Student: The target is the bacterial phosphoribosylformylglycinamidine synthase subunit PurS.

Target sequence: MKARIFVTLKGGVLDPQGKAIHHALEGLGFGGVNDVRAGKLIELDLADGTSDEDIDAMCRKLLANTVIENYRIEKVA

Starting minibinder: MRFEIYAFMEDKDEYILADIIDADSEEELVELLKLRFAPMIYPLGADTYEELLAYQENHDGGFIVKRID

Predicted complex (target, then binder):
């Protein structure tokens, strides 16, 4: 089975990568961009029968920093 | 070696403790930061612990690493 983990910074956390991307877009002529938030997609190839609780524990223990990040799990059949 | 990692909260205008990392060396710490805090460390362009400390003396980048042992 496969799972996709979408990890993004919580609202209010300074995103230096997002600010760098925003600045670069302005330099390329895309001045209509108001803000940029960068995140990560982690794709897992998991053994069949891996539980939802185990996937969630992977996120809380390693894949996301729950102090500054949110995550969303999307299972792919 | 033990390190505190702080991230800046723009909505509160303050740094918050985001993690505590144990590393065997300064070099290992930087590699762990590149892995775990990539969005915050890559814009700094710091490849060594000494470079990282030089950037944070001015509180640039919204990311602070502090050794606590």
């Amino acid at each position: 089975m496969k799972a996709r983990i979408f990890v993004t910074l919580k609202g209010g956390v300074l995103d230096p990568q997002g600010k760098a991307i925003h600045h670069a877009l302005e330099g390329l002529g895309f001045g209509g961009v108001n803000d940029v938030r960068a995140g990560k997609l982690i794709e897992l190839d998991l053994a069949d029968g891996t539980s939802d609780e185990d996937i969630d524990a992977m996120c809380r223990k390693l894949l996301a920093n729950t102090v500054i990040e949110n995550y969303r799990i999307e299972k792919v059949a | 070696m033990r390190f505190e990692i702080y991230a800046f909260m723009e909505d509160k205008d303050e740094y918050i403790l985001a993690d505590i990392i144990d590393a065997d060396s300064e070099e290992e710490l930087v590699e762990l930061l590149k892995l775990r805090f990539a969005p915050m460390i890559y814009p700094l362009g710091a490849d060594t612990y000494e470079e990282l400390l030089a950037y944070q003396e001015n509180h640039d980048g919204g990311f602070i690493v502090k050794r606590i042992d």

All structures and binding effects here are computed predictions, not measurements.

The first round is A7L+F8L+L17Y+G61Q. Binder A7 rests on target I68, and binder F8 lies against target L14, their backbones hydrogen-bonded. Binder L17 grazes target V67, and binder G61 grazes target L14 and P16. Would you expect affinity to go up or down?

Tutor: Down, by prediction, so the starting design remains the running best. The variant has no reliable placement on the target. Larger side chains may crowd the interface, but no single substitution can be blamed.

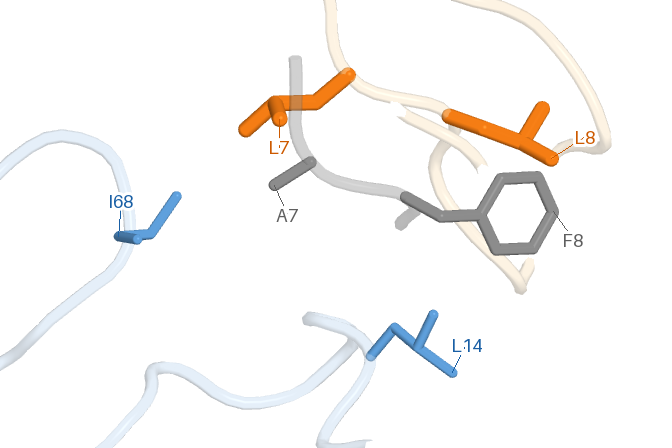
Binder F8L and A7L near target L14 and I68, with old side chains gray, new ones orange and target residues blue. Here and below, any dashes link polar atoms that lie close in one sampled model; the text counts only contacts that most of the models share.

Student: Binder P39, in the first helix, shares a backbone hydrogen bond with target Q17. Does P39L do anything to binding at all?

Tutor: Yes, it strengthens predicted binding and enters the running best. The leucine trades that bond for packing against target V7, T8, L9, G39 and K40, probably filling a patch that proline cannot cover. Binder F37 also gains contact with target N65, while binder M40 leaves target I68.

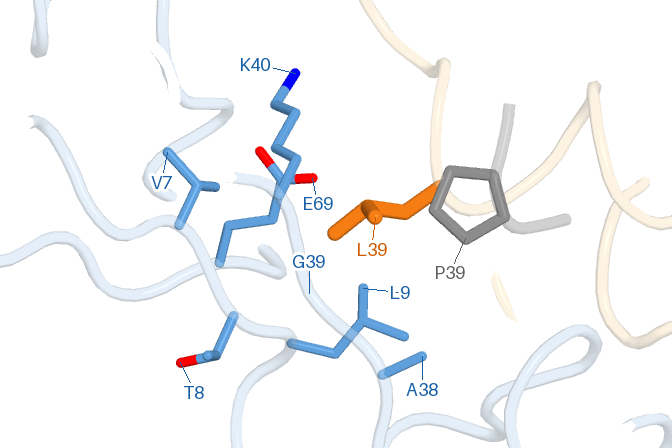
Binder P39L among target V7, T8, L9, G39 and K40.

Student: L39F replaces that leucine, which spans target V7 to L9, G39 and K40. Is this variant a stronger binder?

Tutor: No, it is predicted to be weaker, so leucine stays. Phenylalanine still meets target L9, G39 and K40 but loses V7 and T8. A flat, rigid ring seems to fit this patch less well than a branched aliphatic chain.

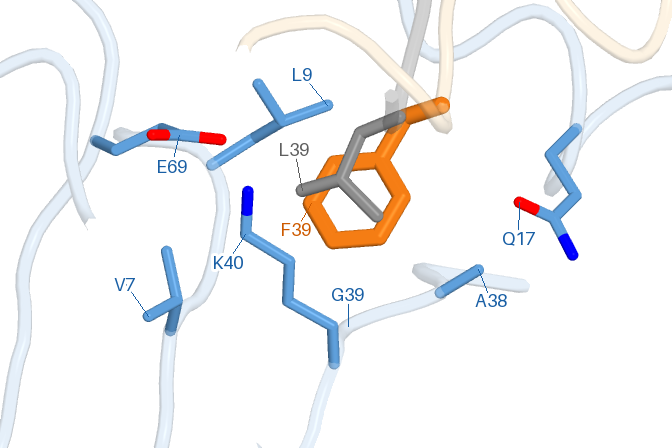
Binder L39F beside target V7, L9, G39 and K40.

Student: Now F8L comes alone, where the binder's first strand hydrogen-bonds to and leans on target L14. Choose one label: beneficial, detrimental or neutral.

Tutor: Neutral in the prediction, and the running best keeps F8. Leucine preserves both interactions, which suggests that neither needs an aromatic ring. It also makes F8L a less likely cause of the first round's loss.

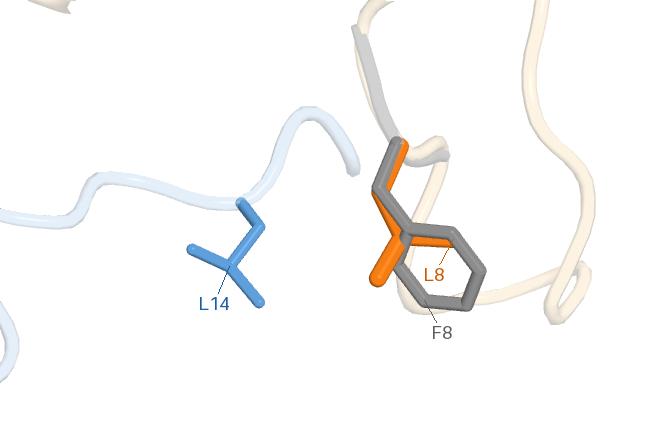
Binder F8L next to target L14.

Student: Next is F8M+D19E+M40L+A54E. Binder F8 pairs with target L14, binder D19 just brushes target N65, and binder M40 sits on target L9 and P16. Binder A54, in the second helix, has no lasting target contact. In your opinion, does affinity move up or down?

Tutor: Up, as modelled, and all four are carried forward. Binder M8 and L40 keep their predecessors' contacts, and E54 stays clear of the target. Binder E19 now hydrogen-bonds to target N65, plausibly because glutamate reaches one carbon further. Binder R36 also gains hydrogen bonds to the backbone of target L62 and A64. This round cannot divide the credit among the substitutions.

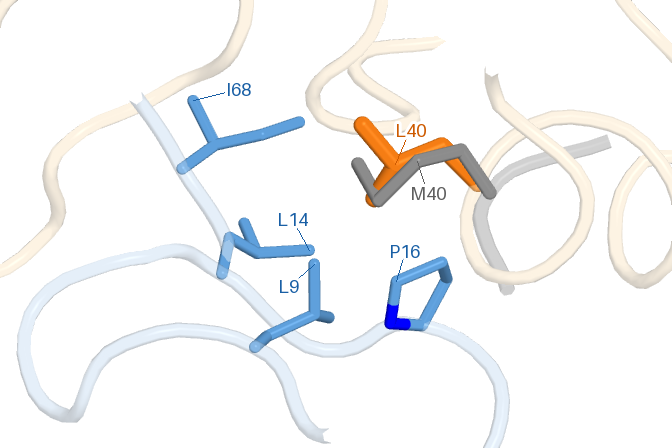
Binder M40L with target L9, L14, P16 and I68.

Student: L39P puts proline back where the binder's leucine covers target V7, T8, L9, G39 and K40. Does that affect binding?

Tutor: Yes, it greatly weakens predicted binding, and L39 is retained. No dependable bound arrangement emerges, although the starting design has one with proline here. Lost packing is a likely cause, and proline's constrained backbone may also suit the current helix poorly.

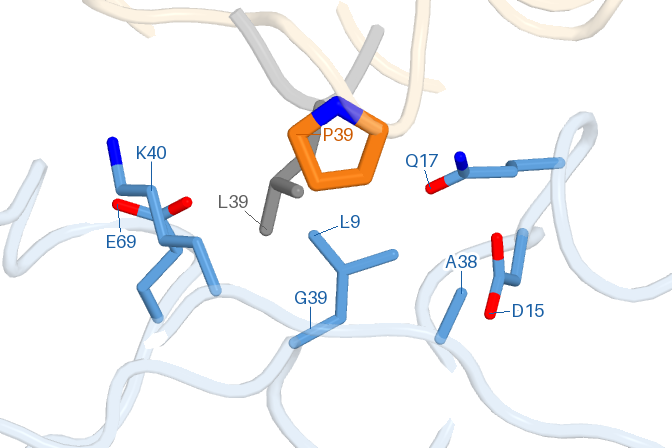
Binder L39P near target L9, Q17, G39 and K40.

Student: Binder L35, also in the first helix, lies against target L62. Is the L35H variant a stronger binder?

Tutor: No, it is computed to be weaker and is set aside. Histidine finds no stable target contact, and the binder shifts. Binder R36 loses its bonds to the target backbone, binder F37 exchanges target N65 for a hydrogen bond to target K40, and binder A38 meets target A64 and N65. Polar histidine is probably a poor partner for a leucine, and the new contacts apparently do not compensate.

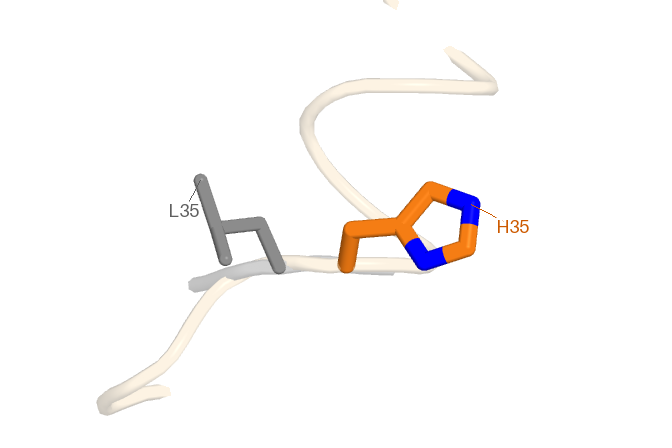
Binder L35H, with the old binder laid onto the new pose and no target residue near enough to draw.

Student: Binder E10, in a loop, has a backbone hydrogen bond with target G12, packing with target L14 and a salt bridge to target K19. Which label fits E10G: beneficial, detrimental or neutral?

Tutor: Detrimental, by prediction, so E10 stays. Glycine keeps the backbone bond but loses the packing and salt bridge, and binder L39 slips off target V7. The glutamate side chain seems to matter, though glycine may also loosen the loop.

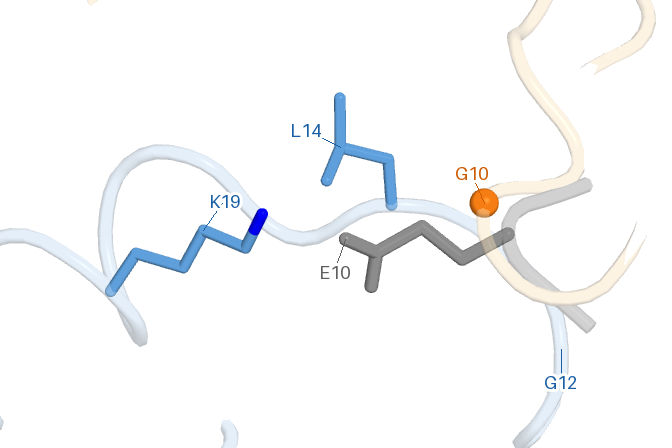
Binder E10G with target G12, L14 and K19.

Student: Binder R36 hydrogen-bonds to the backbone of target L62 and A64 and rests against target L62 and N65. I'd welcome your opinion on whether R36F pushes affinity up or down.

Tutor: Down, in the model, and the running best is unchanged. Phenylalanine only skims target N65, and the binder repositions. Binder M9, E19 and L35 lose contacts with target G12, N65 and L62, respectively. Binder L39 gains a hydrogen bond to target K40, and binder L40 reaches target I68 and E69. This stretch of target backbone probably prefers a flexible, positively charged neighbor to a nonpolar ring.

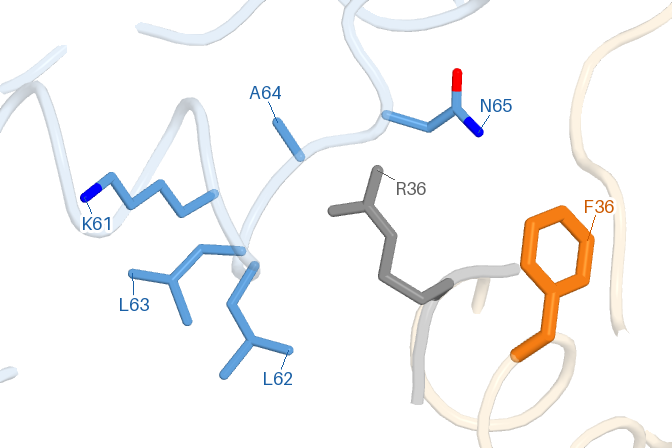
Binder R36F beside target L62, A64 and N65.

Student: Binder G62 sits in a loop and scarcely reaches target L14. Does G62P do anything to binding?

Tutor: Yes, it is predicted to strengthen it, and it joins the running best. The proline settles against target P16, although binder A18 and F37 lose their contacts with target I68 and N65, respectively. Its ring likely adds nonpolar contact while stiffening the loop.

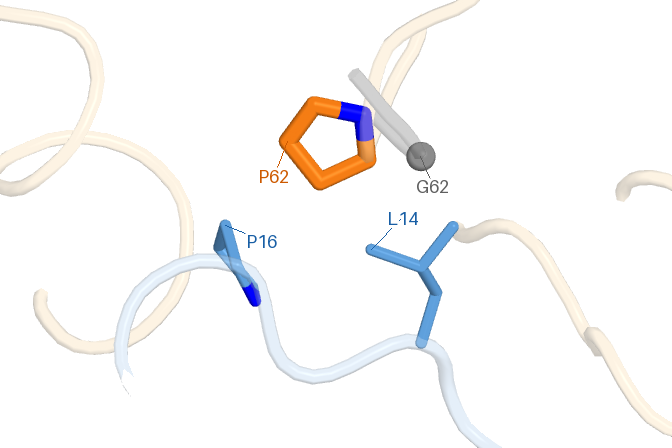
Binder G62P near target L14 and P16.

Student: R36K replaces the binder arginine that bonds to the backbone of target L62 and A64 and touches target N65. Is this variant stronger?

Tutor: No, it is expected to bind about as well, so R36 remains. Lysine loses those bonds and merely brushes target L62, while binder A18 and F37 regain target I68 and N65. The arginine's bonds therefore look dispensable, perhaps because the recovered packing compensates or because a flexible cation suffices.

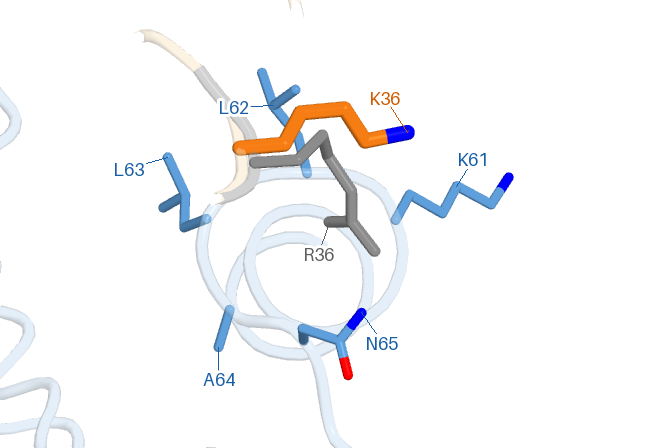
Binder R36K alongside target L62, A64 and N65.

Student: Binder V30, in the first helix, makes no persistent target contact. Choose a label for V30I: beneficial, detrimental or neutral.

Tutor: Neutral, as computed, and it is not adopted. Isoleucine does not engage the target either, and the helix presumably has room for one more carbon.

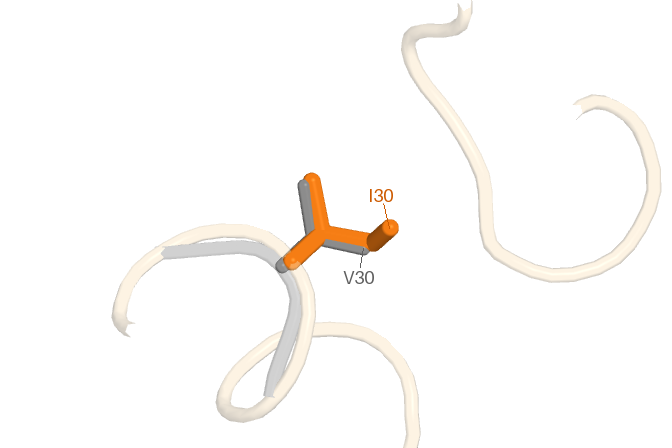
Binder V30I, with no target residue close enough to show.

Student: Consider I16L+L35I+R36K+L40K. Binder I16 grazes target V67 and I68, and binder L35 meets target L62. Binder R36 bonds to target L62 and A64, and binder L40 covers target L9 and P16. Does affinity go up or down?

Tutor: Far down, by prediction, and none is kept. The model cannot place this binder with confidence. R36K alone is tolerated, so I suspect L40K, which brings a charge to a nonpolar patch, but the round does not isolate it.

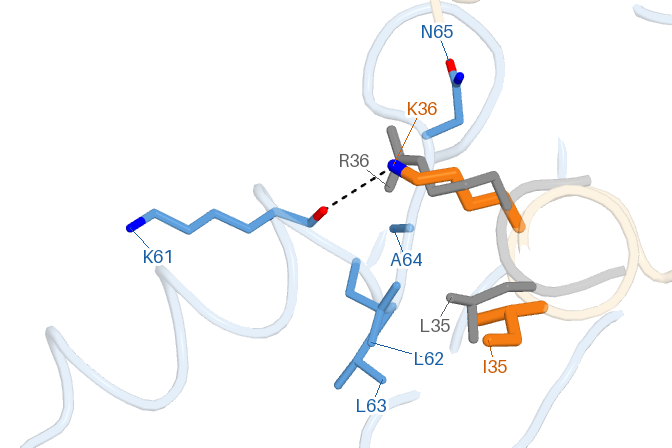
Binder R36K and L35I near target L62, A64 and N65.

Student: L40M restores methionine where the binder's leucine touches target L9 and P16. Does it change binding at all?

Tutor: Yes, it weakens modelled binding, so L40 stays. Methionine keeps target P16 but loses L9, and neighboring binder L39 loses target V7 and T8. Leucine's branched shape may seat both positions better. This suggests that M40L contributes to the earlier combined gain.

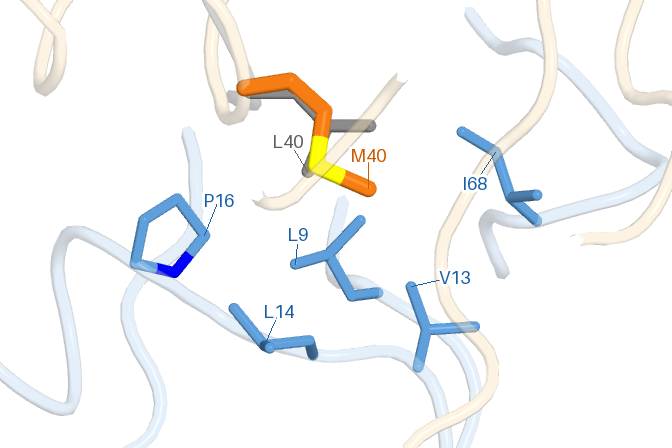
Binder L40M among target L9, V13, L14, P16 and I68.

Student: Next comes A7M+E10V+D11E+L35S. Binder A7 touches target I68, and binder E10 engages target G12, L14 and K19. Binder D11 rests on target G12, and binder L35 on target L62. Is this a stronger binder?

Tutor: No, it is predicted to be much weaker and is dropped. There is no trustworthy complex to read contacts from. Valine cannot form the salt bridge, and serine offers little nonpolar surface. Both fit the earlier losses at those positions, but each substitution's share is unknown.

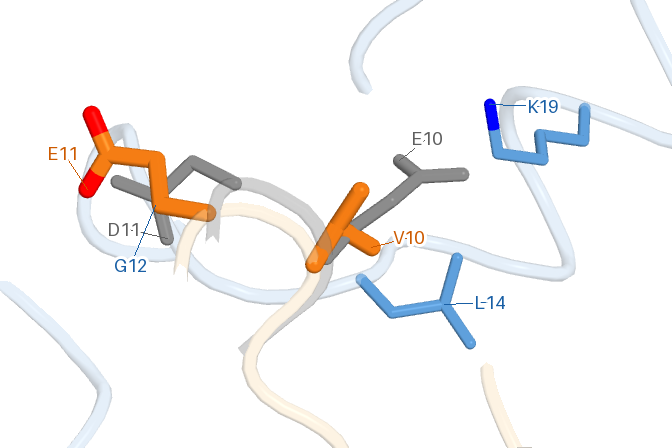
Binder E10V and D11E with target G12, L14 and K19.

Student: Binder F63, in the third strand, has no consistent contact with the target. Is F63L beneficial, detrimental or neutral?

Tutor: Beneficial in the prediction, and the variant becomes the running best. Leucine also stays off the target, and binder L40 loses its contact with target P16. The contacts do not explain this gain.

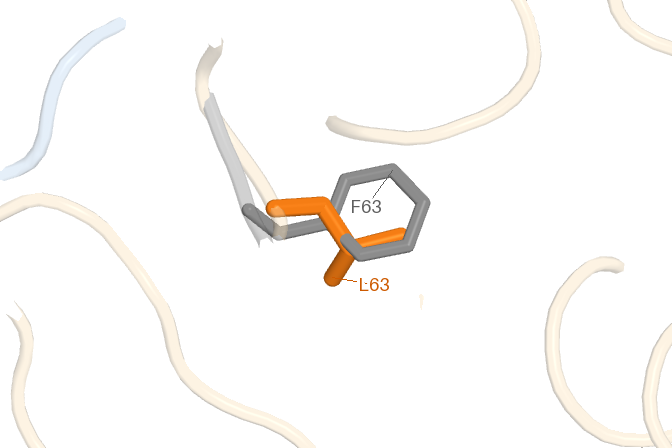
Binder F63L, with no target residue within drawing distance.

Student: Binder L53, in the second helix, also lacks a stable target contact. Would you say L53I pushes affinity up or down?

Tutor: Neither direction, it seems from the model, so L53 is kept. Isoleucine likewise makes no lasting contact, and exchanging these isomers probably changes little at the interface.

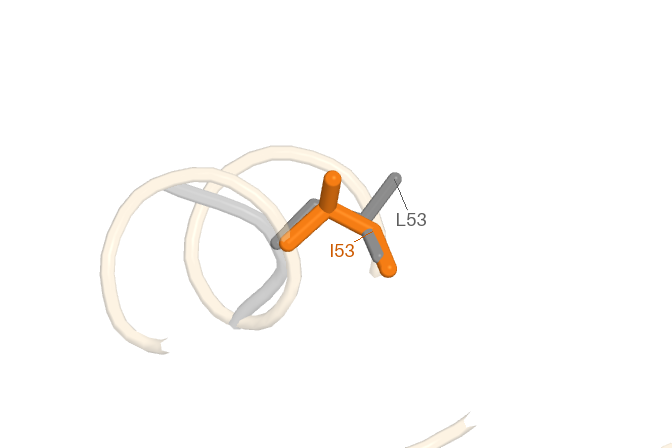
Binder L53I, with no target residue nearby to draw.

Student: Binder L44 is in the first helix, without a regular partner on the target. Does L44I do anything to binding?

Tutor: Not really, it is predicted to be neutral, and L44 remains. Isoleucine finds no partner either, and a similar nonpolar side chain apparently serves equally well.

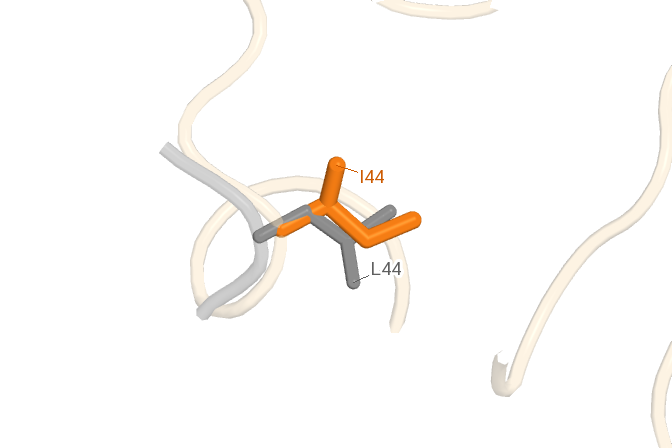
Binder L44I, with no target residue close enough to appear.

Student: Which design is best overall?

Tutor: The one carrying F8M+D19E+P39L+M40L+A54E+G62P+F63L. It is predicted to bind far better than the start, with a confidently modelled interface.

Its sequence: MRFEIYAMMEDKDEYILAEIIDADSEEELVELLKLRFALLIYPLGADTYEELLEYQENHDGPLIVKRID

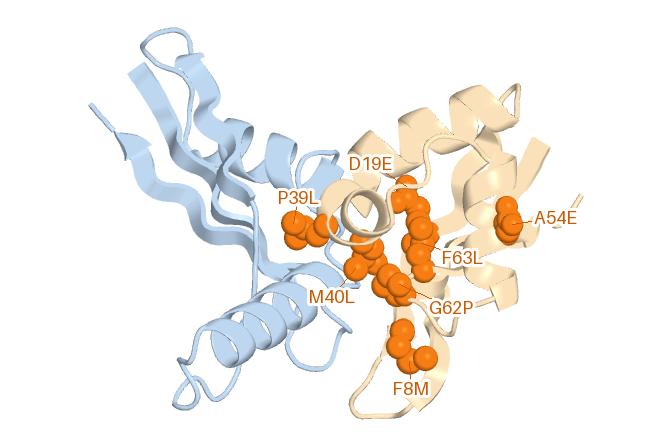
The whole final complex, with the target pale blue, the binder pale orange and side chains that differ from the start as orange spheres.

Student: What does this target want from a binder?

Tutor: The predictions favor aliphatic packing from the first helix. Binder L39 covers target V7, T8, L9, G39 and K40, binder L40 meets target L9, and binder L35 meets target L62. Binder position 36 takes arginine or lysine near the target backbone.

They also favor backbone pairing of binder positions 8, 10 and 11 with target L14 and G12. Binder position 8 accepts several nonpolar side chains, while glutamate at 10 adds a salt bridge to target K19. Proline at binder position 62 is favored against target P16, and leucine at binder position 63 helps for unclear reasons. Other contacts are not tested singly: binder A7 and F37 with target I68, binder E19 with target N65, and binder P43 with target P16 and Q17.

On the binder, the predictions disfavor proline or phenylalanine at 39, methionine at 40, histidine at 35, phenylalanine at 36 and glycine at 10. A charge at 40 looks risky too, though that evidence comes only from a combined round.